Designing an antibody Fv against ribonuclease VapC

The site on the bacterial ribonuclease VapC poses a mixed chemical problem. Its helices present nonpolar side chains right beside acidic and basic ones, along with a glycine-rich stretch that offers mostly backbone. A binder has to cover the greasy parts without leaving the polar groups around them short of partners.

Target sequence: MRLVLDTNIYIDFGQGKEEVVDLIAGQSTEVLLPVIVLGELFYGFQKGSKSADNETTFRRFVTELGVSIIDVDEEVARKYSLIYSALSAKGTPIPINDVWIAACCMSVGGTLLTRDRHFEHIEQIDKIILGQ

Starting Fv: VH: QVQLQQSDAELVKPGASVKISCKASGYIFFFYFMHWAKQKPEQGLEWIGYIYPFQGEIKYNEKFKGKATLTADKSSSTAYMQLNSLTSEDSAVYFCKRGWYGHWGQGTTLTVSS VL: DIQMTQSPASLSVSVGETVTITCRASENIDGKLAWYQQKQGKSPQLLVYAASKLADGVPSRFSGSGSGTQYSLKINSLQSEDFGSYYCQHYIDYTITFGGGTRLEIK

Co-folded model of the target and the binder:
């Protein structure tokens, strides 16, 4: 399974929430991060008092799980346009960063792991939505 | 299948130290909390503390600070608990436990006897 | 520290009866509660987590309920293999506290 994570799922993983850890650290799971998620994480690290420690922890996560970063390229931009158009047609707007995250997920044929119910409106991707 | 294999029972004299091991298999050791608990005969369970290798975090129940020392070895997937300055009050079964609920080791009986 | 008060301390009951064990937290634990069964000489075995979720392989005669500070484990139609000790445990705020335990004995 190709599992694409959003920002809050990474944070939950770092807190050791077992449902999240079991899904991400399971056998035969490929873990991917959209570059948009990296941007959100780095911004959050800069706001905290433990910036260097948080970056070190993030690098261990990437290394230990063999995490792949999904860059935004022309293919992702085309997926963004498709998803945005569908959301507009339905009248169900979601935050712009979430549309980019979904576009990354679609471009790699991944399954998005999230707690955010906004992604229910995005029919173009497979997703696992966890409860709060 | 998750397994936690603890080291054998120990018989030691007062004032000594002992190191109990908990070898993990069936999951990625590095990303999970490992807890330790104490149970005296016919009594309840006491939480000793945890080690979380991924964050490099260790937390102790205040009652066990100075008594217990928790370590982990990623390469062998083994958690350790050292107990120092042993007295008869330390005679108990000690368990390792993965995560906030669920999987337990089989227990290690410690007998402190003069 | 969050205190866990478990009651009763012991019960003597017959096979086929319904048993309820209670656990009270000194503060709200937001449903972060587990129940364990422990046979003599064995390690604890998980019955319930998140207050009400039944662990894999646990018979449906077991059920957990509660919220806030008040929680219960119910055993419907008690079976002979259900005798032993039972413990509640919270796992909120990166800490663990166990209840004092309930010894369930055959009458």
């Amino acid at each position: 399974m190709r599992l694409v994570l959003d920002t809050n799922i990474y944070i939950d993983f770092g807190q050791g929430k077992e449902e999240v850890v079991d899904l991400i650290a399971g056998q035969s799971t490929e873990v991917l991060l959209p570059v948009i998620v990296l941007g959100e994480l780095f911004y959050g690290f800069q706001k905290g008092s433990k910036s260097a420690d948080n970056e070190t922890t993030f690098r261990r996560f990437v290394t230990e799980l063999g995490v792949s970063i999904i860059d935004v390229d022309e293919e992702v931009a085309r997926k963004y346009s498709l998803i945005y158009s569908a959301l507009s047609a339905k009248g169900t707007p979601i935050p712009i960063n979430d549309v980019w995250i979904a576009a990354c997920c679609m471009s790699v044929g991944g399954t998005l792991l999230t707690r955010d119910r906004h992604f229910e409106h995005i029919e173009q991707i497979d997703k696992i939505i966890l409860g709060q | 299948q998750v397994q936690l294999q603890q080291s054998d029972a120990e018989l030691v004299k007062p004032g000594a130290s002992v190191k109990i091991s908990c070898k993990a298999s069936g999951y990625i050791f590095f990303f999970y909390f490992m807890h330790w608990a104490k149970q005296k005969p016919e009594q309840g369970l006491e939480w000793i503390g945890y080690i979380y290798p991924f964050q490099g975090e260790i937390k102790y129940n205040e009652k066990f600070k100075g008594k217990a020392t928790l370590t982990a070895d990623k390469s062998s997937s083994t958690a350790y608990m050292q107990l120092n300055s042993l007295t008869s009050e330390d005679s108990a079964v000690y368990f390792c436990k993965r995560g906030w609920y669920g999987h337990w080791g089989q227990g290690t009986t410690l007998t402190v006897s003069s | 520290d969050i205190q866990m008060t478990q009651s009763p301390a012991s019960l003597s009951v017959s096979v086929g009866e319904t048993v309820t064990i209670t656990c009270r937290a000194s503060e709200n634990i937001d449903g972060k509660l587990a129940w364990y069964q422990q046979k003599q000489g064995k390690s604890p075995q998980l019955l319930v987590y998140a207050a009400s979720k039944l662990a894999d392989g646990v018979p449906s005669r077991f059920s957990g309920s509660g919220s806030g500070t008040q929680y219960s484990l119910k055993i419907n139609s008690l079976q002979s293999e259900d005798f032993g000790s039972y413990y509640c445990q919270h796992y909120i705020d990166y800490t663990i506290t166990f209840g004092g335990g309930t010894r369930l004995e055959i009458k």

All structures and binding effects here are computed, and none of these antibodies has been made or assayed. Binder residues carry the prefix H: for the heavy chain or L: for the light chain, and unprefixed residues belong to the target. Numbering is sequential along each chain, with no antibody scheme applied. In each round a script edits the best design so far, called the incumbent, and the result is compared with it.

The starting model meets the target through the heavy chain. In CDR-H1, H:Ile28 rests on Ala25, H:Phe30 on Arg60 and Glu64, H:Phe31 on Phe13, Glu64 and Leu65, and H:Phe33 on Gly16, while H:Tyr32 covers Val21 and hydrogen-bonds to Asp22. In CDR-H2, H:Phe54 lies against Phe13, Gly14, Thr57 and Phe61, and H:Tyr52 and H:Gln55 hydrogen-bond to the neighbouring target backbone. Salt bridges join H:Lys74 to Glu64 and H:Arg98 to Asp22.

Round 1 makes H:Pro53Leu/H:Gly56Asp in CDR-H2, and the predicted effect is positive. Neither original residue has a lasting contact with the target. Now the backbone of H:Leu53 hydrogen-bonds to Arg60, and H:Asp56 forms a salt bridge with the same residue. Arginine is well suited to both carbonyl and carboxylate partners, and removing proline may let the loop adjust to it. The edits arrive together, so neither can be credited alone. Both are carried forward.

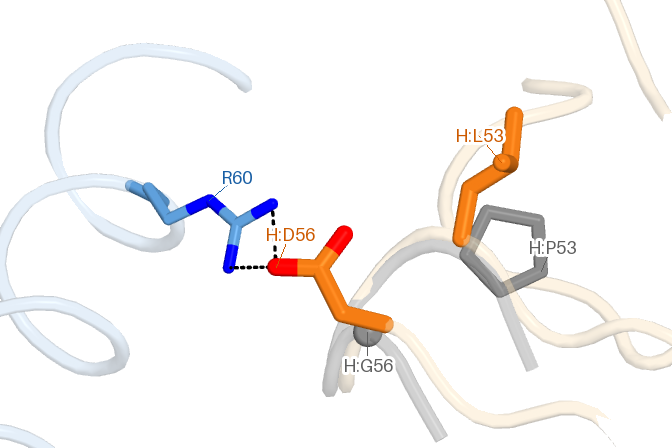
H:Pro53Leu/H:Gly56Asp beside Arg60, with old side chains in gray, new ones in orange and target residues in blue. These views use one predicted model apiece and draw its polar contacts as dashes; the discussion ignores those that don't recur across predictions.

Round 2 tries H:Phe54Leu, which is expected to reduce affinity. The phenylalanine spans Phe13, Gly14, Thr57 and Phe61, and its backbone hydrogen-bonds to Arg60. Leucine keeps only the packing on Phe13, and H:Phe31 loses a contact with Phe61 too. A smaller, branched side chain apparently cannot fill the space that the flat ring covers. H:Phe54 stays.

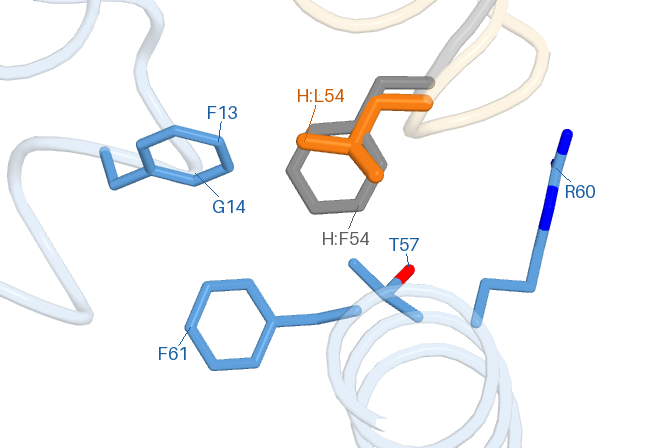
H:Phe54Leu with Phe13, Gly14, Thr57, Arg60 and Phe61.

In round 3, H:Leu53Met scores level with the incumbent. The backbone hydrogen bond to Arg60 gives way to a glancing contact, which suggests that this bond matters little by itself. Leucine is retained.

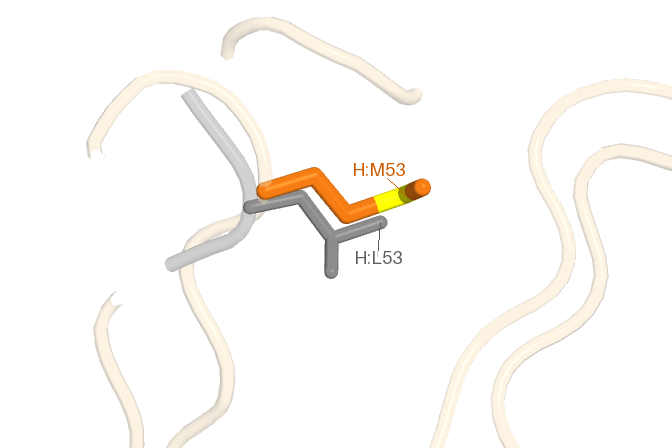
H:Leu53Met, with no target residue near enough to be drawn.

Round 4 brings L:Lys32Glu in CDR-L1 and is superior by the score. The lysine has no steady partner on the target, whereas glutamate forms a salt bridge with Lys17. Reversing the charge near a target lysine plausibly turns repulsion into attraction. Other contacts shift as well: H:Trp100 trades its backbone hydrogen bond with Glu18 for a bond to the backbone of Gln15, and H:Phe31 comes off Phe61. This design becomes the incumbent.

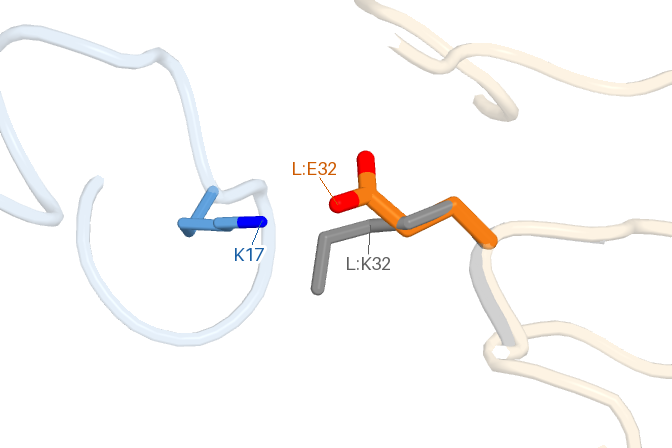
L:Lys32Glu and Lys17, with the old binder laid onto the new pose.

With H:Tyr101Asn in round 5, the predicted effect is neutral. The tyrosine in CDR-H3 packs against Glu18, which the shorter asparagine only grazes. That packing seems to contribute little, and the edit is not kept.

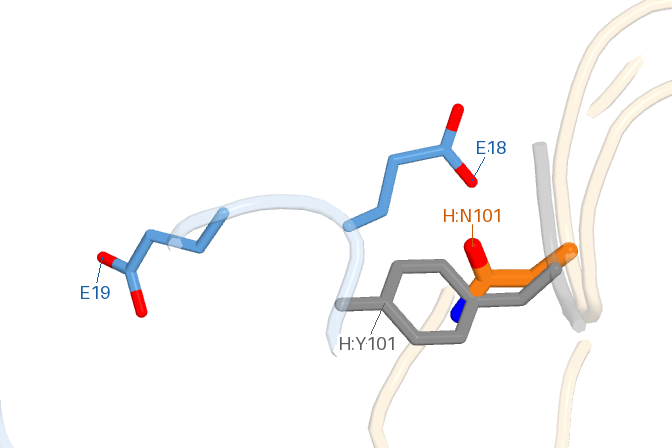
H:Tyr101Asn near Glu18 and Glu19.

Round 6 introduces H:Phe30Ile in CDR-H1, and it is expected to enhance affinity. In the incumbent the phenylalanine packs only on Glu64, while isoleucine lies against both Arg60 and Glu64. A compact aliphatic group may fit the carbon stems of these charged residues better than a ring does. Elsewhere, H:Trp100 switches back from Gln15 to Glu18, H:Ile28 eases off Ala25, and the salt bridge between L:Glu32 and Lys17 disappears, so that bridge is not a fixed feature of the pose. H:Ile30 joins the incumbent.

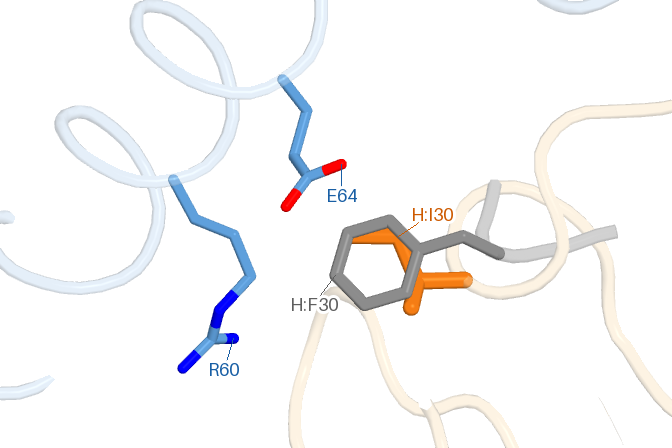
H:Phe30Ile with Arg60 and Glu64.

Round 7, L:Tyr94Lys in CDR-L3, leaves predicted affinity about where it was. Tyrosine and lysine alike just brush Gln15, and the new charge finds no partner. The incumbent stands.

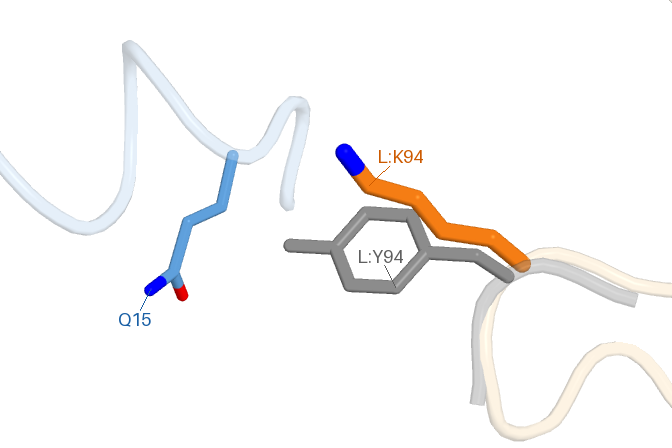
L:Tyr94Lys beside Gln15.

Round 8 tests H:Trp100Asp in CDR-H3 and ties with the incumbent. The hydrogen bond to Glu18 survives, as it comes from the binder's backbone, but the aspartate puts a negative charge close to that glutamate. H:Tyr101 loses its packing on Glu18, while H:Tyr52 gains a bond to the backbone of Gly16 and L:Tyr94 settles on Gln15. These gains and losses may cancel. Tryptophan is kept.

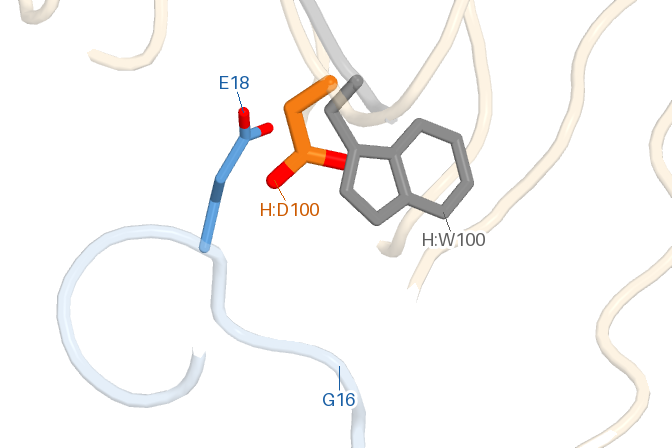
H:Trp100Asp with Gly16 and Glu18.

For L:Ile92Tyr in round 9, the score shows no real change. Neither side chain at this CDR-L3 position holds a contact with the target. A hydrogen bond appears between H:Gln55 and Thr57 without evident benefit, and the edit is dropped.

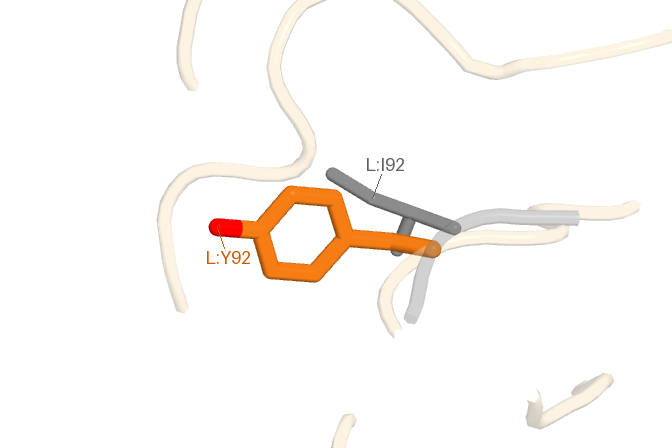
L:Ile92Tyr, with no target residue in drawing range.

Round 10 makes L:Ile96Leu, with a neutral predicted effect. It exchanges one hydrophobic isomer for another, and neither engages the target. Isoleucine remains.

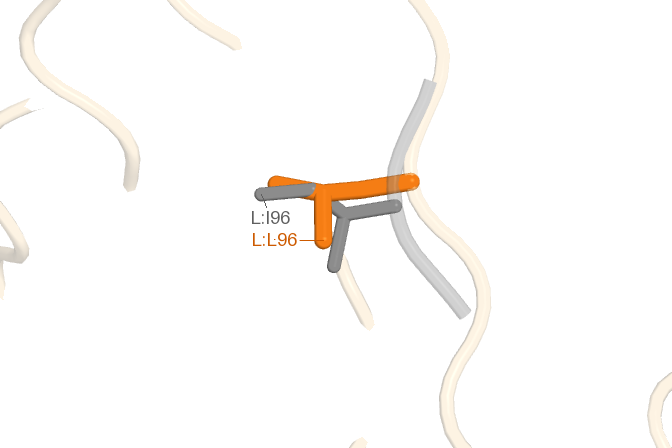
L:Ile96Leu, with no target residue close by.

In round 11, L:Asp93Thr is not expected to alter affinity. Removing this negative charge makes and breaks no steady contact, since both residues stand clear of the target. The incumbent is unchanged.

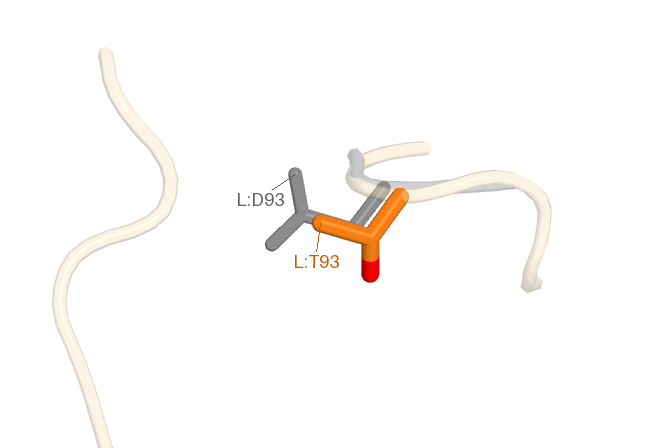
L:Asp93Thr, with no target residue close enough to show.

Round 12 combines H:Trp100Asp/L:Ile92Tyr and comes out even by the score. H:Asp100 keeps the backbone bond to Glu18 and now packs against it, despite their like charges, while L:Tyr92 still has no partner. The shifts at H:Tyr52, L:Tyr94 and H:Tyr101 from round 8 recur, and H:Phe33 leaves Gly16. The pair adds nothing over its parts and is set aside.

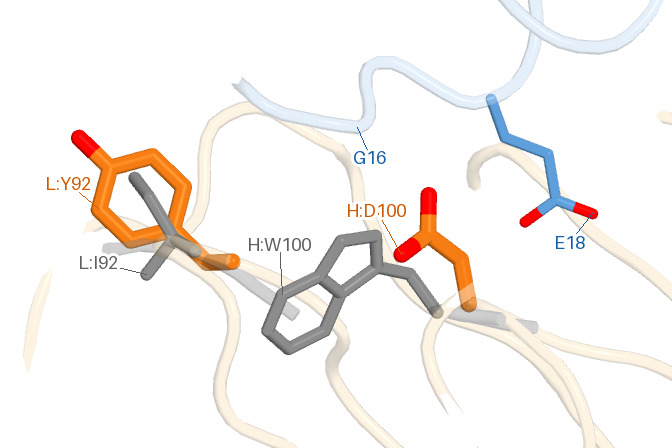
H:Trp100Asp/L:Ile92Tyr with Gly16 and Glu18.

Round 13 pairs L:Ile92Tyr/L:Tyr94Lys, and predicted affinity holds steady. Position L:92 stays out of contact, and L:Lys94 gives up the tyrosine's faint touch on Gln15 at no apparent cost. Neither edit is adopted.

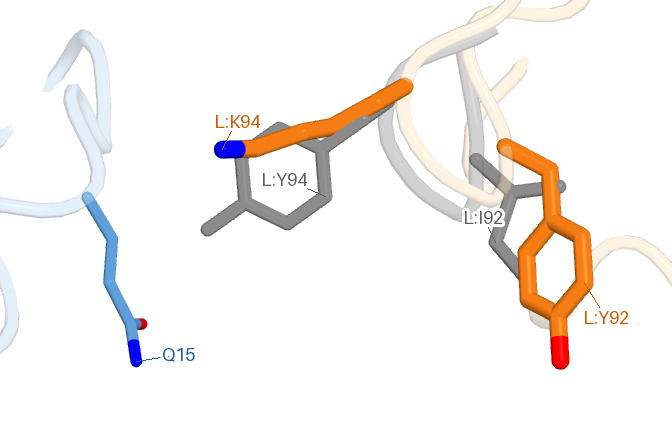
L:Ile92Tyr/L:Tyr94Lys near Gln15.

H:Asp56Ser/H:Trp100Thr, in round 14, is on a par with the incumbent by the score. Serine replaces the salt bridge to Arg60 with a marginal contact, and threonine preserves the backbone bond to Glu18. H:Tyr52 and L:Tyr94 gain hydrogen bonds to the backbones of Gly16 and Gln15 respectively, while H:Tyr101 comes off Glu18. Either the salt bridge is dispensable or the new bonds compensate, and this pair cannot tell us which. The incumbent stays.

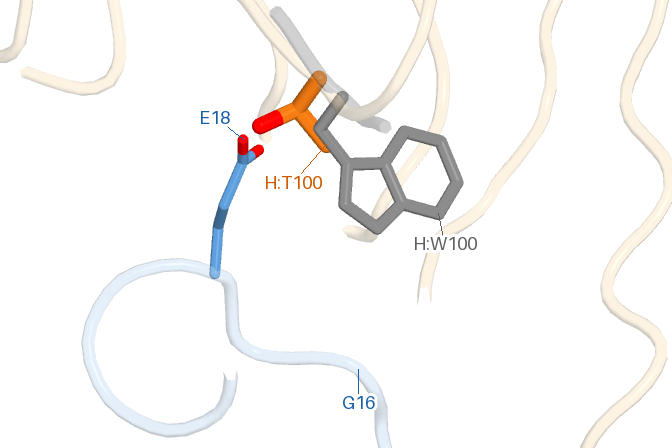
H:Trp100Thr with Gly16 and Glu18.

Round 15 makes H:Tyr52Asn in CDR-H2, and the predicted effect is negative. Tyrosine hydrogen-bonds to the backbone of both Phe13 and Gly14, but asparagine reaches only Gly14. Its neighbours are disturbed too: H:Phe54 loses its packing on Arg60, H:Asp56 loses its salt bridge, and the bond from H:Gln55 to Gly14 becomes simple packing. New contacts with Gln15 from H:Phe33 and L:Tyr94 do not make up for this. The long, rigid tyrosine probably helps position the whole loop, and it is retained.

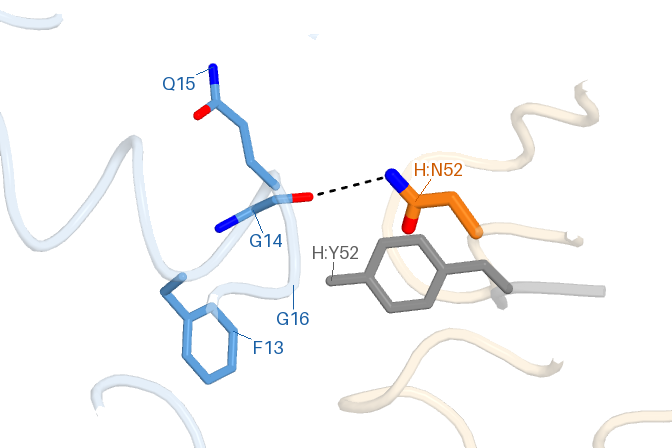
H:Tyr52Asn with Phe13, Gly14, Gln15 and Gly16.

In round 16, H:Ile28Asp in CDR-H1 is inferior by the score. Isoleucine only skims Ala25 and Leu65, and aspartate makes no stable contact. H:Ile30 also loses Arg60, and H:Trp100 swaps its bond with Glu18 for one to the backbone of Gln15. So light a contact hardly explains the decline, though a carboxylate may be unwelcome by this nonpolar patch on a largely acidic face. The edit is discarded.

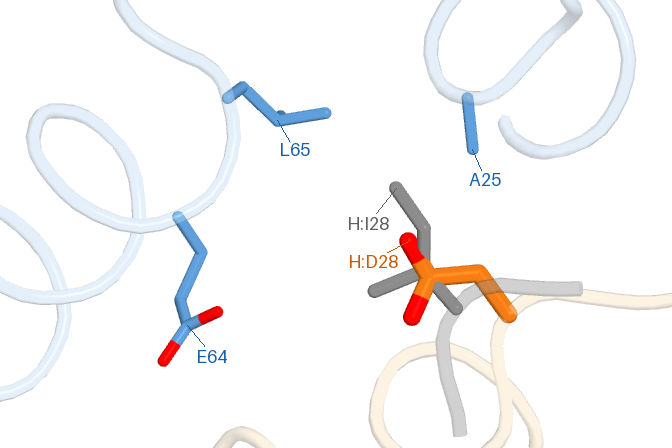
H:Ile28Asp with Ala25, Glu64 and Leu65.

Round 17 applies L:Tyr94Lys/L:Thr95Arg, with no clear change in predicted affinity. The slight contact of L:Tyr94 with Gln15 is lost, and position L:95 has no target partner before or after. The added positive charges go unpaired at the interface, and the incumbent is kept.

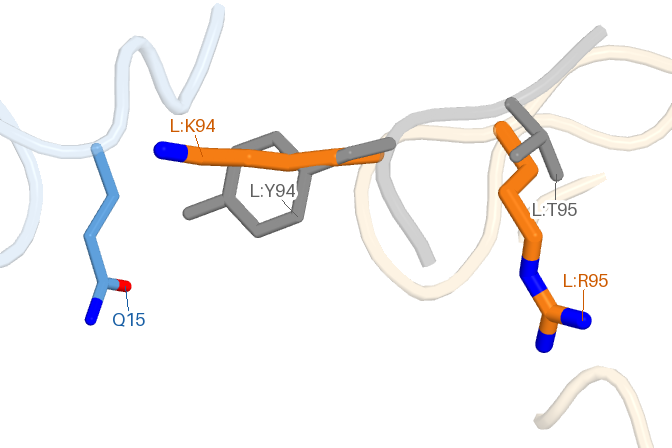
L:Tyr94Lys/L:Thr95Arg near Gln15.

The best design overall is the one from round 6, carrying H:Phe30Ile/H:Pro53Leu/H:Gly56Asp/L:Lys32Glu. It is far superior to the start by the score, and its interface is predicted with confidence.

Final Fv: VH: QVQLQQSDAELVKPGASVKISCKASGYIFIFYFMHWAKQKPEQGLEWIGYIYLFQDEIKYNEKFKGKATLTADKSSSTAYMQLNSLTSEDSAVYFCKRGWYGHWGQGTTLTVSS VL: DIQMTQSPASLSVSVGETVTITCRASENIDGELAWYQQKQGKSPQLLVYAASKLADGVPSRFSGSGSGTQYSLKINSLQSEDFGSYYCQHYIDYTITFGGGTRLEIK

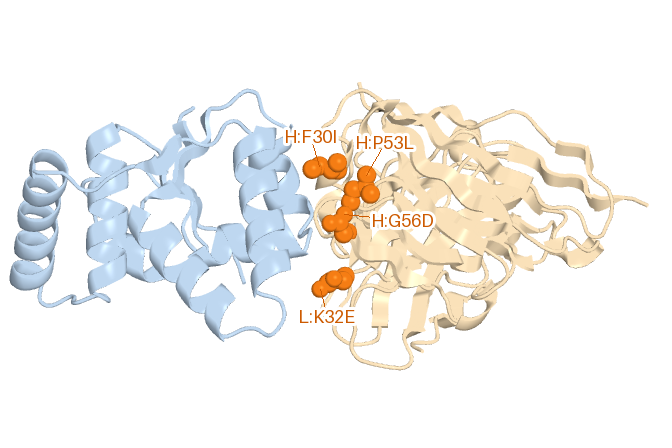
The final complex, with the target in pale blue, the binder in pale orange and side chains that differ from the start as orange spheres.

For this target, the predictions favor an interface carried by CDR-H1 and CDR-H2. They favor an aromatic ring at H:54 over Phe13, Gly14, Thr57 and Phe61, a tyrosine at H:52 long enough to reach the backbone of Phe13 and Gly14, and isoleucine over phenylalanine at H:30, against Arg60 and Glu64. Leucine at H:53 and aspartate at H:56 are favored as a pair beside Arg60, although neither is shown to be essential. Glutamate is preferred to lysine at L:32, even though its bridge to Lys17 does not persist. The aromatics H:Phe31, H:Tyr32 and H:Phe33, the backbone-binding H:Gln55, and H:Lys74 opposite Glu64 also line the modelled interface, but were never varied.

The models tolerate substitution at H:100, which bonds to Glu18 through its backbone, and at H:101, and none of the edits from L:92 to L:96 brings a predicted gain. What the predictions disfavor is shrinking the aromatics at H:52 and H:54, or replacing the nonpolar residue at H:28 with an acid.